The target is a transcriptional regulator of the TraR/DksA family from Desulfovibrionaceae, and the sequence shown may be only one domain of it.

Target: MNDADRDRMKRCLAEEMERCRAEIARLETTADPVAVDSAVGRLSRMDTLVNQGVSGQSLSKARRRLLLLDRALRNADYPGFGECVECGNPIPVKRLLLVPETEYCVHCAPE

The starting binder is an antibody Fv, numbered sequentially along each chain: VH: QVQLVQSGAELKKPGASVKLSCKASGYDFTEYGISWVKQATGQGLEWIGEILPKNDKTYYNEKFKGRATLTADKSTSTAYMELRSLRSEDSAVYFCARRGRGWSLAIWGTGTTVTVSS VL: DIQMTQSPSSLSASVGDRVTITCKASDHVSLFLAWYQQKPGQAPRLLISGASNLQTGVPSRFSGSGTGKDYTLTISSLQPEDFATYYCQQNVATPYTFGGGTKVEIK

Co-folded model of the target and the binder:
Amino acid sequence: MNDADRDRMKRCLAEEMERCRAEIARLETTADPVAVDSAVGRLSRMDTLVNQGVSGQSLSKARRRLLLLDRALRNADYPGFGECVECGNPIPVKRLLLVPETEYCVHCAPE
Amino acid sequence: QVQLVQSGAELKKPGASVKLSCKASGYDFTEYGISWVKQATGQGLEWIGEILPKNDKTYYNEKFKGRATLTADKSTSTAYMELRSLRSEDSAVYFCARRGRGWSLAIWGTGTTVTVSS
Amino acid sequence: DIQMTQSPSSLSASVGDRVTITCKASDHVSLFLAWYQQKPGQAPRLLISGASNLQTGVPSRFSGSGTGKDYTLTISSLQPEDFATYYCQQNVATPYTFGGGTKVEIK
Repeated sequence: MNDADRDRMKRCLAEEMERCRAEIARLETTADPVAVDSAVGRLSRMDTLVNQGVSGQSLSKARRRLLLLDRALRNADYPGFGECVECGNPIPVKRLLLVPETEYCVHCAPE
Repeated sequence: QVQLVQSGAELKKPGASVKLSCKASGYDFTEYGISWVKQATGQGLEWIGEILPKNDKTYYNEKFKGRATLTADKSTSTAYMELRSLRSEDSAVYFCARRGRGWSLAIWGTGTTVTVSS
Repeated sequence: DIQMTQSPSSLSASVGDRVTITCKASDHVSLFLAWYQQKPGQAPRLLISGASNLQTGVPSRFSGSGTGKDYTLTISSLQPEDFATYYCQQNVATPYTFGGGTKVEIK
């Protein structure tokens, strides 16, 4: 990956991390913001489980995505950045721009 | 064909320093990170840190920060780990290991035994 | 730091037994988990990367599974050469921590 594409990806990762943090905060607020925080375990376990049944998967996905974005940004200067962890082929910059947290090419992706 | 050859056993006194070497061969030394792992006698594995030889960027386990220094010499394809202010609990086998394409440690050196005794 | 808890710490089994070793992370490691085998006096050997990807030259009786925080190494039919200590390692976030190990002894 050349320096220009690397700098572009670092900016993309930083921007996506900020968006991801905002989404997490929004999902936590929507899921019963103040009352949940004040008595998490006792804030009507049933209501919490129902809310987590709808927004819990979204929140879990957002938190995992933030972990992967942070990992990618920390490793952006690593010589192997942008290579598929399974096959070693370069991940196209177009794919990295769409899914900046990915460590797999389209052929090796688990989905 | 890919190998990591580590330096020989070291016997040190408390307070001394030791510098361990890890010579890589069979691949482009600058394309993969080198990790260092500690194993005290009868104990598990403990990740010390990693160096990226291309740009000398380092990452440390906080437990070793300030006492361990990782360096690399691209001209000799050799990674080094220096431990300062040695204590008896630093007695261990120290491995170097190279990452595979992912972040798993695919290639390991044979280890260097460091003994710290008064 | 992400803590890795392995269980059991040791086990004894007979040749041909199915052996299961578990590894629990204190936070999500998102399939960034490796399994290593170490025999006495030797360096560790990578068995599995990416939670389930068997390394070249590793016998097919070894398999890995899991997601999120909970991961398993399985040996479907234990062989005499499988007497070793097994370690998991998360490689999602530094420091890349190892589990405490599981010593497999053959009866």

The structures here are computed models, and no laboratory affinity measurement supports the binding outcomes, which are predictions too.

## Step 1: VL position 30

The first replacement was VL p.Ser30Tyr, in CDR-L1, and it left predicted binding essentially unchanged. The starting design had no reliable modelled pose, so the role of Ser30 could not be read. In the variant's model, Tyr30 lay against the target's Arg64. One aromatic contact at the edge of a basic surface was probably too little to matter. The starting design remained the incumbent.

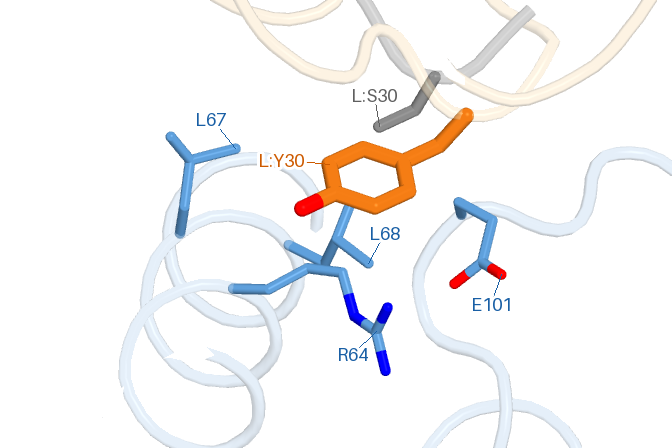
Close-up of VL p.Ser30Tyr, with the old side chain in gray, the new one in orange and target residues Arg64, Leu67, Leu68 and Glu101 in blue. These views use one predicted model apiece and draw its polar contacts as dashes; the text goes by what most predictions agree on, which may be fewer bonds.

## Step 2: VH position 57

Next came VH p.Lys57Asn, in CDR-H2, which exchanged a long, positively charged side chain for a short, neutral one. Predicted binding was again unchanged. Neither version had a trustworthy pose, so there were no contacts to compare and no structural reason to offer. The incumbent kept Lys57.

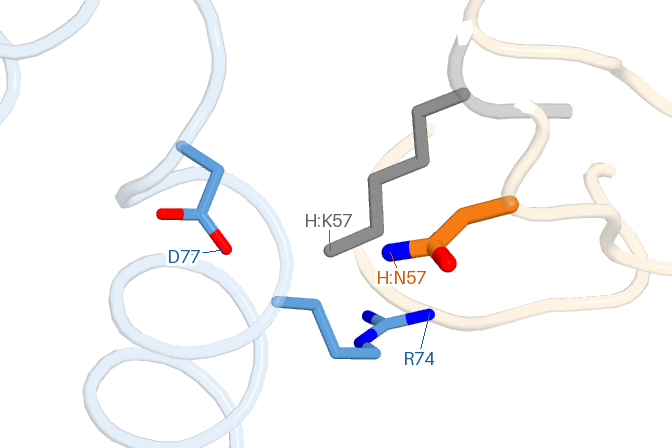
Close-up of VH p.Lys57Asn with target residues Arg74 and Asp77.

## Step 3: VL position 91

VL p.Asn91Asp, in CDR-L3, replaced a neutral amide with a carboxylate of nearly the same size. Predicted binding was improved, and Asp91 was carried forward in the new incumbent. The model now showed Asp91 forming a salt bridge with the target's Arg71, while its backbone hydrogen-bonded to the same residue. The likely benefit was the negative charge, which complements arginine in a way asparagine cannot.

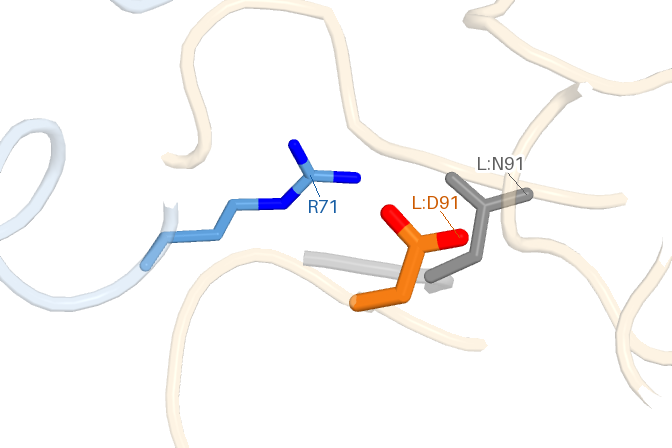
Close-up of VL p.Asn91Asp with target residue Arg71.

## Step 4: VH position 103

In CDR-H3, VH p.Trp103Tyr exchanged one aromatic side chain for a smaller one with a hydroxyl. It was predicted to diminish binding, so Trp103 stayed. Trp103 had packed against the target's Arg71, Asn75, Tyr78 and Gly80. Tyr103 kept the first two, added Glu103 and hydrogen-bonded to the backbone of Arg71, but lost Tyr78 and Gly80. In this version of the binder, the lost packing may have outweighed the new polar contact.

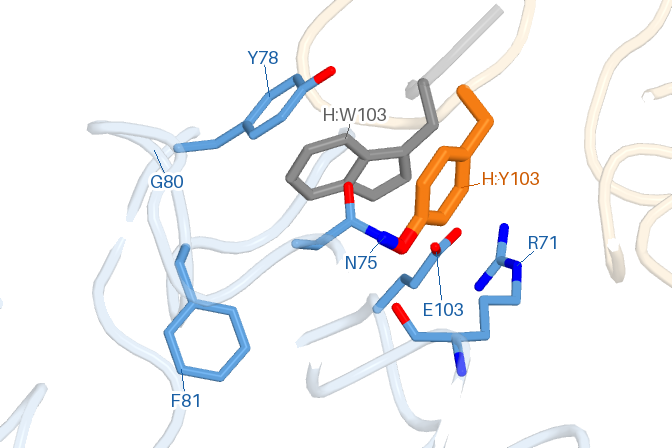
Close-up of VH p.Trp103Tyr with target residues Arg71, Asn75, Tyr78, Gly80, Phe81 and Glu103.

## Step 5: VH position 52 and VL position 30

Two replacements were made together: VH p.Leu52Glu in CDR-H2 and VL p.Ser30Glu in CDR-L1. Predicted binding was reduced, and the incumbent stood. Leu52 had packed against the target's Asp77 and Tyr78, while Ser30 had only grazed Arg64 and Leu68. The double variant had no dependable pose. Placing a negative charge near Asp77 was plausibly unfavorable, but the pair cannot be separated.

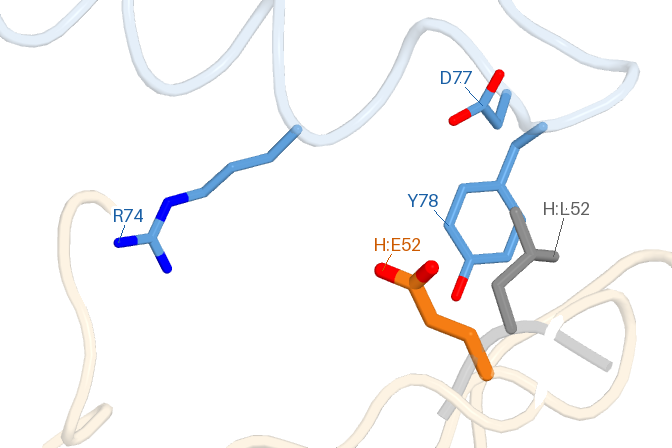
Close-up of VH p.Leu52Glu with target residues Arg74, Asp77 and Tyr78.

## Step 6: VH position 52 and VL position 32

This step combined VH p.Leu52Ile with VL p.Phe32Leu, in CDR-L1. The pair was predicted to diminish binding and was not kept. Ile52 still touched the target's Tyr78 but not Asp77. Phe32 had packed against Leu68, Arg71, Glu101 and Glu103, whereas Leu32 reached only Arg71 and Glu103. VL Asn53 gained a contact with Glu86. Reduced packing at both sites may explain the result, though neither replacement was tested alone.

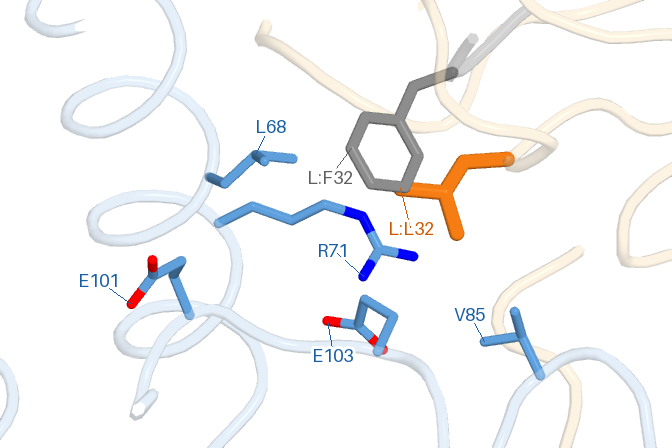
Close-up of VL p.Phe32Leu with target residues Leu68, Arg71, Val85, Glu101 and Glu103.

## Step 7: VH position 102

VH p.Gly102Ser added a small polar side chain in CDR-H3, and predicted binding was reduced. The incumbent therefore kept Gly102, which made only slight contact with the target's Val85 and Glu103. Ser102 held no lasting contact at all. Nearby, VH Trp103 gained packing on Arg74, while VL Val92 lost its contact with Leu67. These small, mixed shifts do not clearly account for the drop.

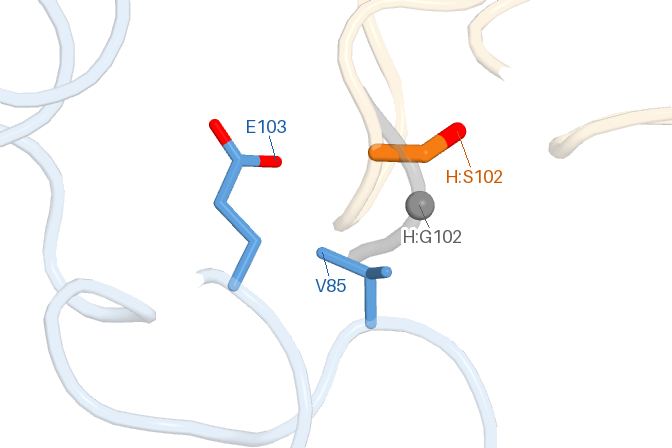
Close-up of VH p.Gly102Ser with target residues Val85 and Glu103.

## Step 8: VL position 91

With VL p.Asp91Gly, the side chain at this CDR-L3 position was removed altogether. Predicted binding was strongly reduced, and Asp91 stayed in the incumbent. Asp91 had been joined to the target's Arg71 by a salt bridge and a backbone hydrogen bond; the glycine variant gave no reliable pose. Glycine has no charge to offer arginine, which is the simplest explanation.

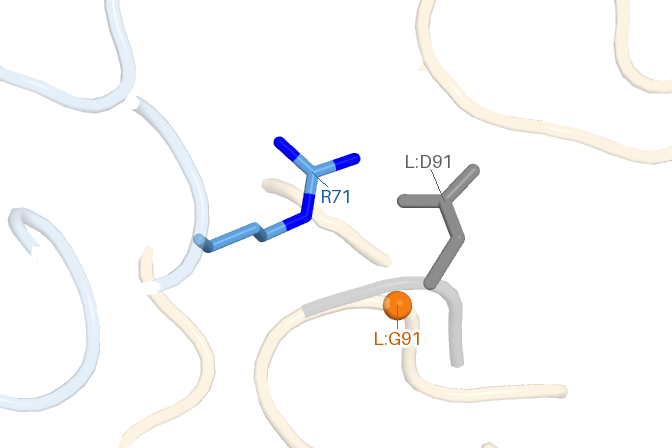
Close-up of VL p.Asp91Gly with target residue Arg71.

## Step 9: VH position 50

VH p.Glu50Val, in CDR-H2, put a hydrophobic side chain in place of an acidic one. The computed effect was a large reduction in binding, so Glu50 was retained. It had hydrogen-bonded to the target's Tyr78. Valine's side chain cannot hydrogen-bond, and the variant's pose could not be trusted. Loss of that polar partner probably contributed.

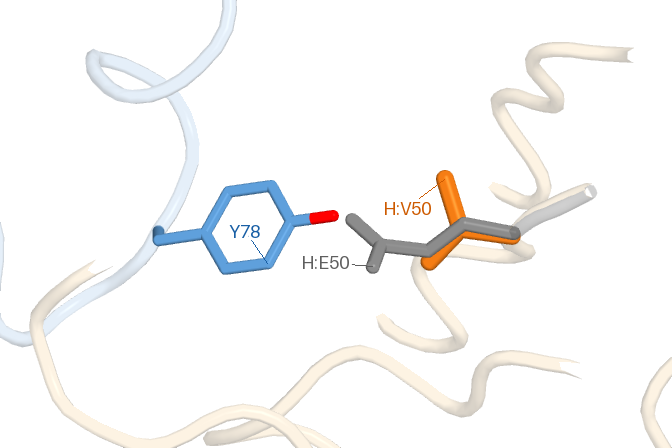
Close-up of VH p.Glu50Val, the variant laid onto the earlier design's pose, with target residue Tyr78.

## Step 10: VH position 50

The same position was then given an aromatic side chain, VH p.Glu50Tyr. Predicted binding was reduced, though less severely than with valine, and the incumbent was unchanged. The binder settled in a different pose, where Tyr50 had no lasting contact with the target. Although tyrosine can hydrogen-bond, it did not replace the bond from Glu50 to the target's Tyr78. Its bulk may have disfavored the original arrangement.

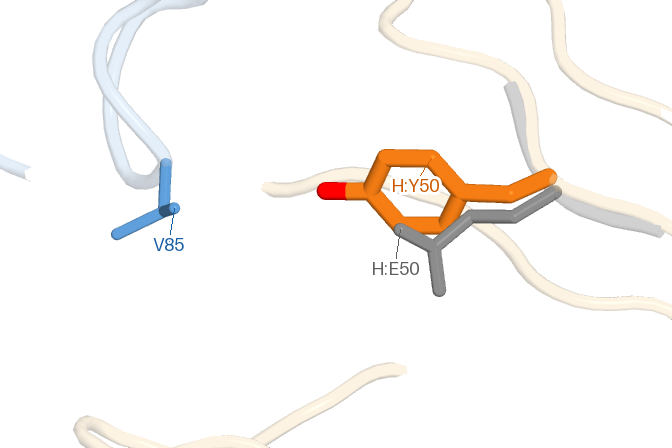
Close-up of VH p.Glu50Tyr, the old binder laid onto the new pose, with target residue Val85.

## Step 11: VH position 102

At CDR-H3, VH p.Gly102Arg introduced a long, positively charged side chain. It was predicted to boost binding, and Arg102 became part of the incumbent. Where Gly102 had hardly met the target, Arg102 packed against Val85 and hydrogen-bonded to the backbone of Val85 and Glu86. Its length and several polar groups probably let it use a surface that glycine and serine had left largely untouched.

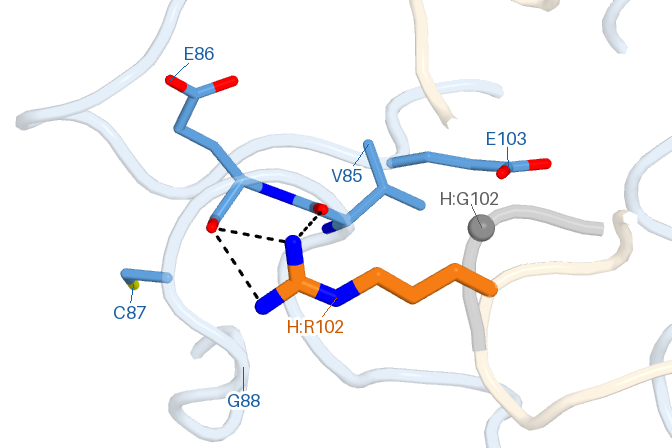
Close-up of VH p.Gly102Arg with target residues Val85, Glu86, Cys87, Gly88 and Glu103.

## Step 12: VH position 55

VH p.Asn55Arg placed another arginine on the binder, this time in CDR-H2. Here predicted binding was reduced, and Asn55 stayed. Asn55 had made only marginal contact with the target's Asp77, whereas Arg55 packed against it and formed a salt bridge. Arg55 also came near the target's Lys10, a like charge. That repulsion may have offset the gain, but the contacts alone do not settle the matter.

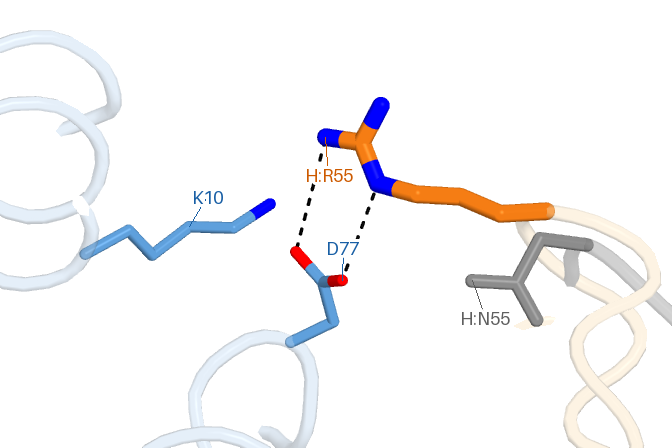
Close-up of VH p.Asn55Arg with target residues Lys10 and Asp77.

## Step 13: VL position 32

VL p.Phe32Lys exchanged an aromatic side chain in CDR-L1 for a flexible, positively charged one. Predicted binding was improved, and Lys32 was carried forward. Phe32 had packed against the target's Leu68, Arg71 and Glu103. Lys32 kept the packing on Arg71, despite the like charge, and formed a salt bridge with Glu103. VL Ser30 now packed against Leu68, VH Arg99 no longer sat close to Arg71, and VH Trp103 lost a hydrogen bond to Glu103. The new charge pairing is the likeliest source of the gain.

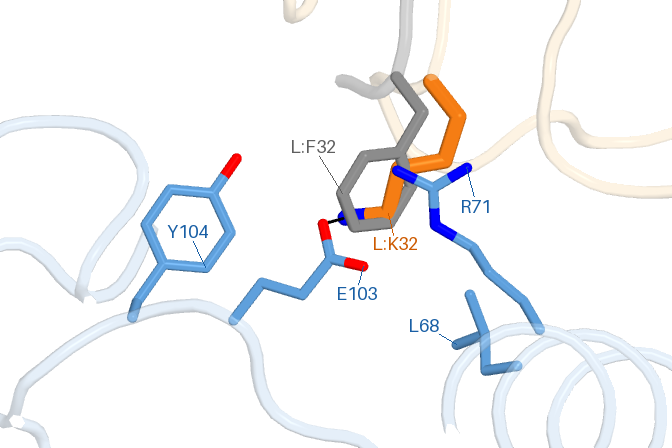
Close-up of VL p.Phe32Lys with target residues Leu68, Arg71, Glu103 and Tyr104.

## Step 14: VH position 101

VH p.Arg101Pro removed a charged side chain from CDR-H3 and put in a rigid, neutral one. This was predicted to diminish binding, leaving the incumbent in place. Arg101 had formed a salt bridge with the target's Glu83, hydrogen-bonded to the backbone of Pro79 and packed against Pro79 and Gly80. Pro101 made only faint contact with Val85. Proline's side chain can supply neither the charge nor the hydrogen bond, which fits the loss.

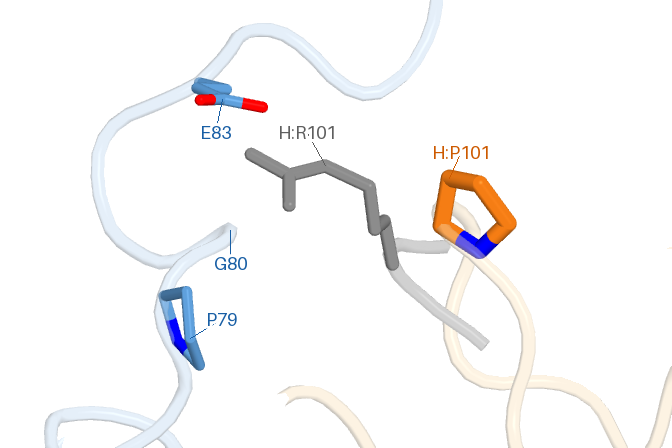
Close-up of VH p.Arg101Pro with target residues Pro79, Gly80 and Glu83.

## Step 15: VH position 103 and VL position 91

VH p.Trp103Lys and VL p.Asp91Thr were introduced together. Predicted binding was strongly reduced, and neither was kept. Trp103 had packed against the target's Arg71, Asn75, Tyr78, Gly80 and Phe81, while Asp91 held its salt bridge and backbone hydrogen bond to Arg71. The double variant had no credible pose. It lost an aromatic and an acidic group beside a basic residue, probably an unfavorable combination, but the shares cannot be divided.

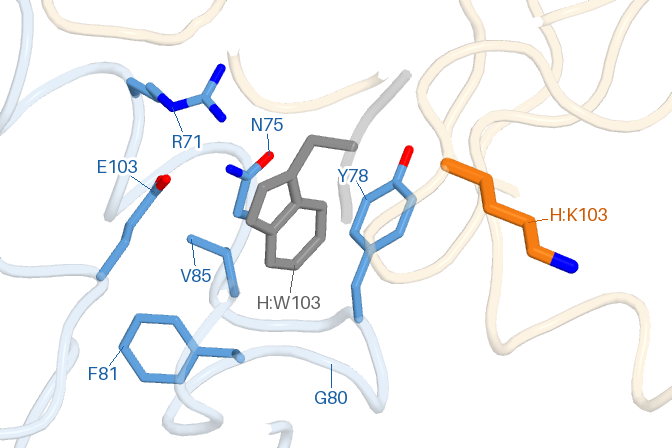
Close-up of VH p.Trp103Lys, the variant laid onto the earlier design's pose, with target residues Arg71, Asn75, Tyr78, Gly80, Phe81, Val85 and Glu103.

## Step 16: VH positions 57 and 103

This step paired VH p.Lys57Glu, a charge reversal in CDR-H2, with VH p.Trp103Tyr in CDR-H3. Together they improved predicted binding, and both entered the incumbent. Position 57 had no lasting target contact before or after. Tyr103 kept Arg71, Asn75 and Tyr78, gained Glu103, and gave up Gly80 and Phe81; VH Lys54 newly packed against Asp77. Tyr103 had fared poorly in step 4, before Arg102 and Lys32 were present. Whether those changes or Glu57 made the difference is unresolved.

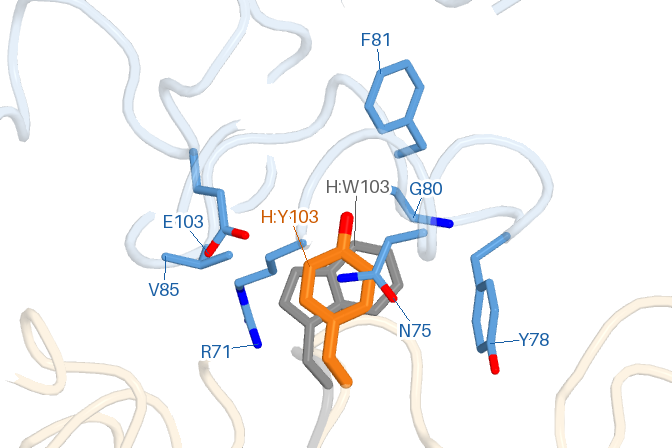
Close-up of VH p.Trp103Tyr with target residues Arg71, Asn75, Tyr78, Gly80, Phe81, Val85 and Glu103.

## Step 17: VL position 91

VL p.Asp91Asn restored the starting residue in the otherwise improved binder. Predicted binding was strongly reduced, so Asp91 remained. Asparagine is close to aspartate in size but neutral, and no reliable pose emerged. Since Asp91 had paired with the target's Arg71, charge rather than size seems the likely deciding feature.

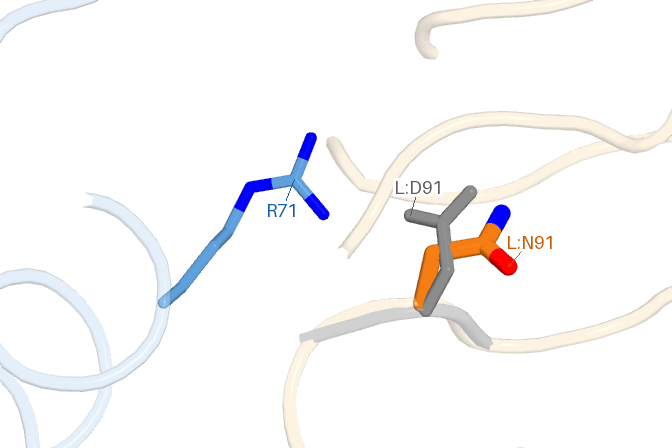
Close-up of VL p.Asp91Asn, the variant laid onto the earlier design's pose, with target residue Arg71.

## Step 18: VH position 55 and VL position 91

The last step joined VH p.Asn55Lys with VL p.Asp91Arg. Predicted binding was strongly reduced, and the incumbent held. Asn55 had only brushed the target's Asp77, while Asp91 was paired with Arg71. The variant had no dependable pose. Arg91 would set like charge against Arg71, a probable penalty, although the contribution of Lys55 cannot be isolated.

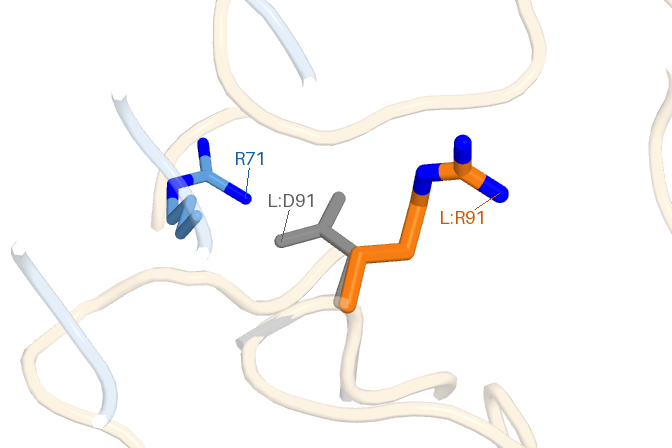
Close-up of VL p.Asp91Arg, the variant laid onto the earlier design's pose, with target residue Arg71.

## What this target wants from a binder

The best design was the one reached at step 16, with predicted binding far better than at the start. It carries VH Glu57, Arg102 and Tyr103, and VL Lys32 and Asp91: VH: QVQLVQSGAELKKPGASVKLSCKASGYDFTEYGISWVKQATGQGLEWIGEILPKNDETYYNEKFKGRATLTADKSTSTAYMELRSLRSEDSAVYFCARRGRRYSLAIWGTGTTVTVSS VL: DIQMTQSPSSLSASVGDRVTITCKASDHVSLKLAWYQQKPGQAPRLLISGASNLQTGVPSRFSGSGTGKDYTLTISSLQPEDFATYYCQQDVATPYTFGGGTKVEIK

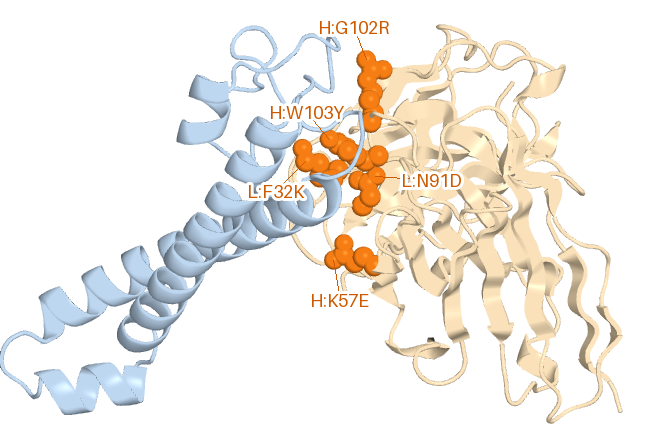
The whole final complex, with the target in pale blue, the binder in pale orange and the side chains that differ from the start as orange spheres.

The predictions favor matching charge to a surface where basic and acidic residues lie close together. VL position 91 is the clearest case: it wants aspartate facing the target's Arg71. Glycine and asparagine each failed alone, and threonine and arginine failed in pairs. VL position 32 favors lysine, which reaches Glu103 and tolerates nearby Arg71.

In VH CDR-H3, Arg101 serves Glu83 and the Pro79 backbone, and proline is best avoided there. Position 102 favors arginine, which reaches Val85 and Glu86, over glycine or serine. Position 103 suits an aromatic that packs along Arg71, Asn75 and Tyr78. Whether tryptophan or tyrosine is better appears to depend on the rest of the binder.

In CDR-H2, Glu50 should stay, since neither valine nor tyrosine replaced it. Leu52 is probably best left alone, though both of its replacements came with a second change. Position 55 gives a warning: an added arginine gained a salt bridge to Asp77 and was still predicted to bind less well. VH position 57 has no lasting contact, so the value of Glu57 remains open. Overall, the predictions favor placing charge opposite a specific partner, keeping the CDR-H3 aromatic, and checking each new charge for like-charged neighbors.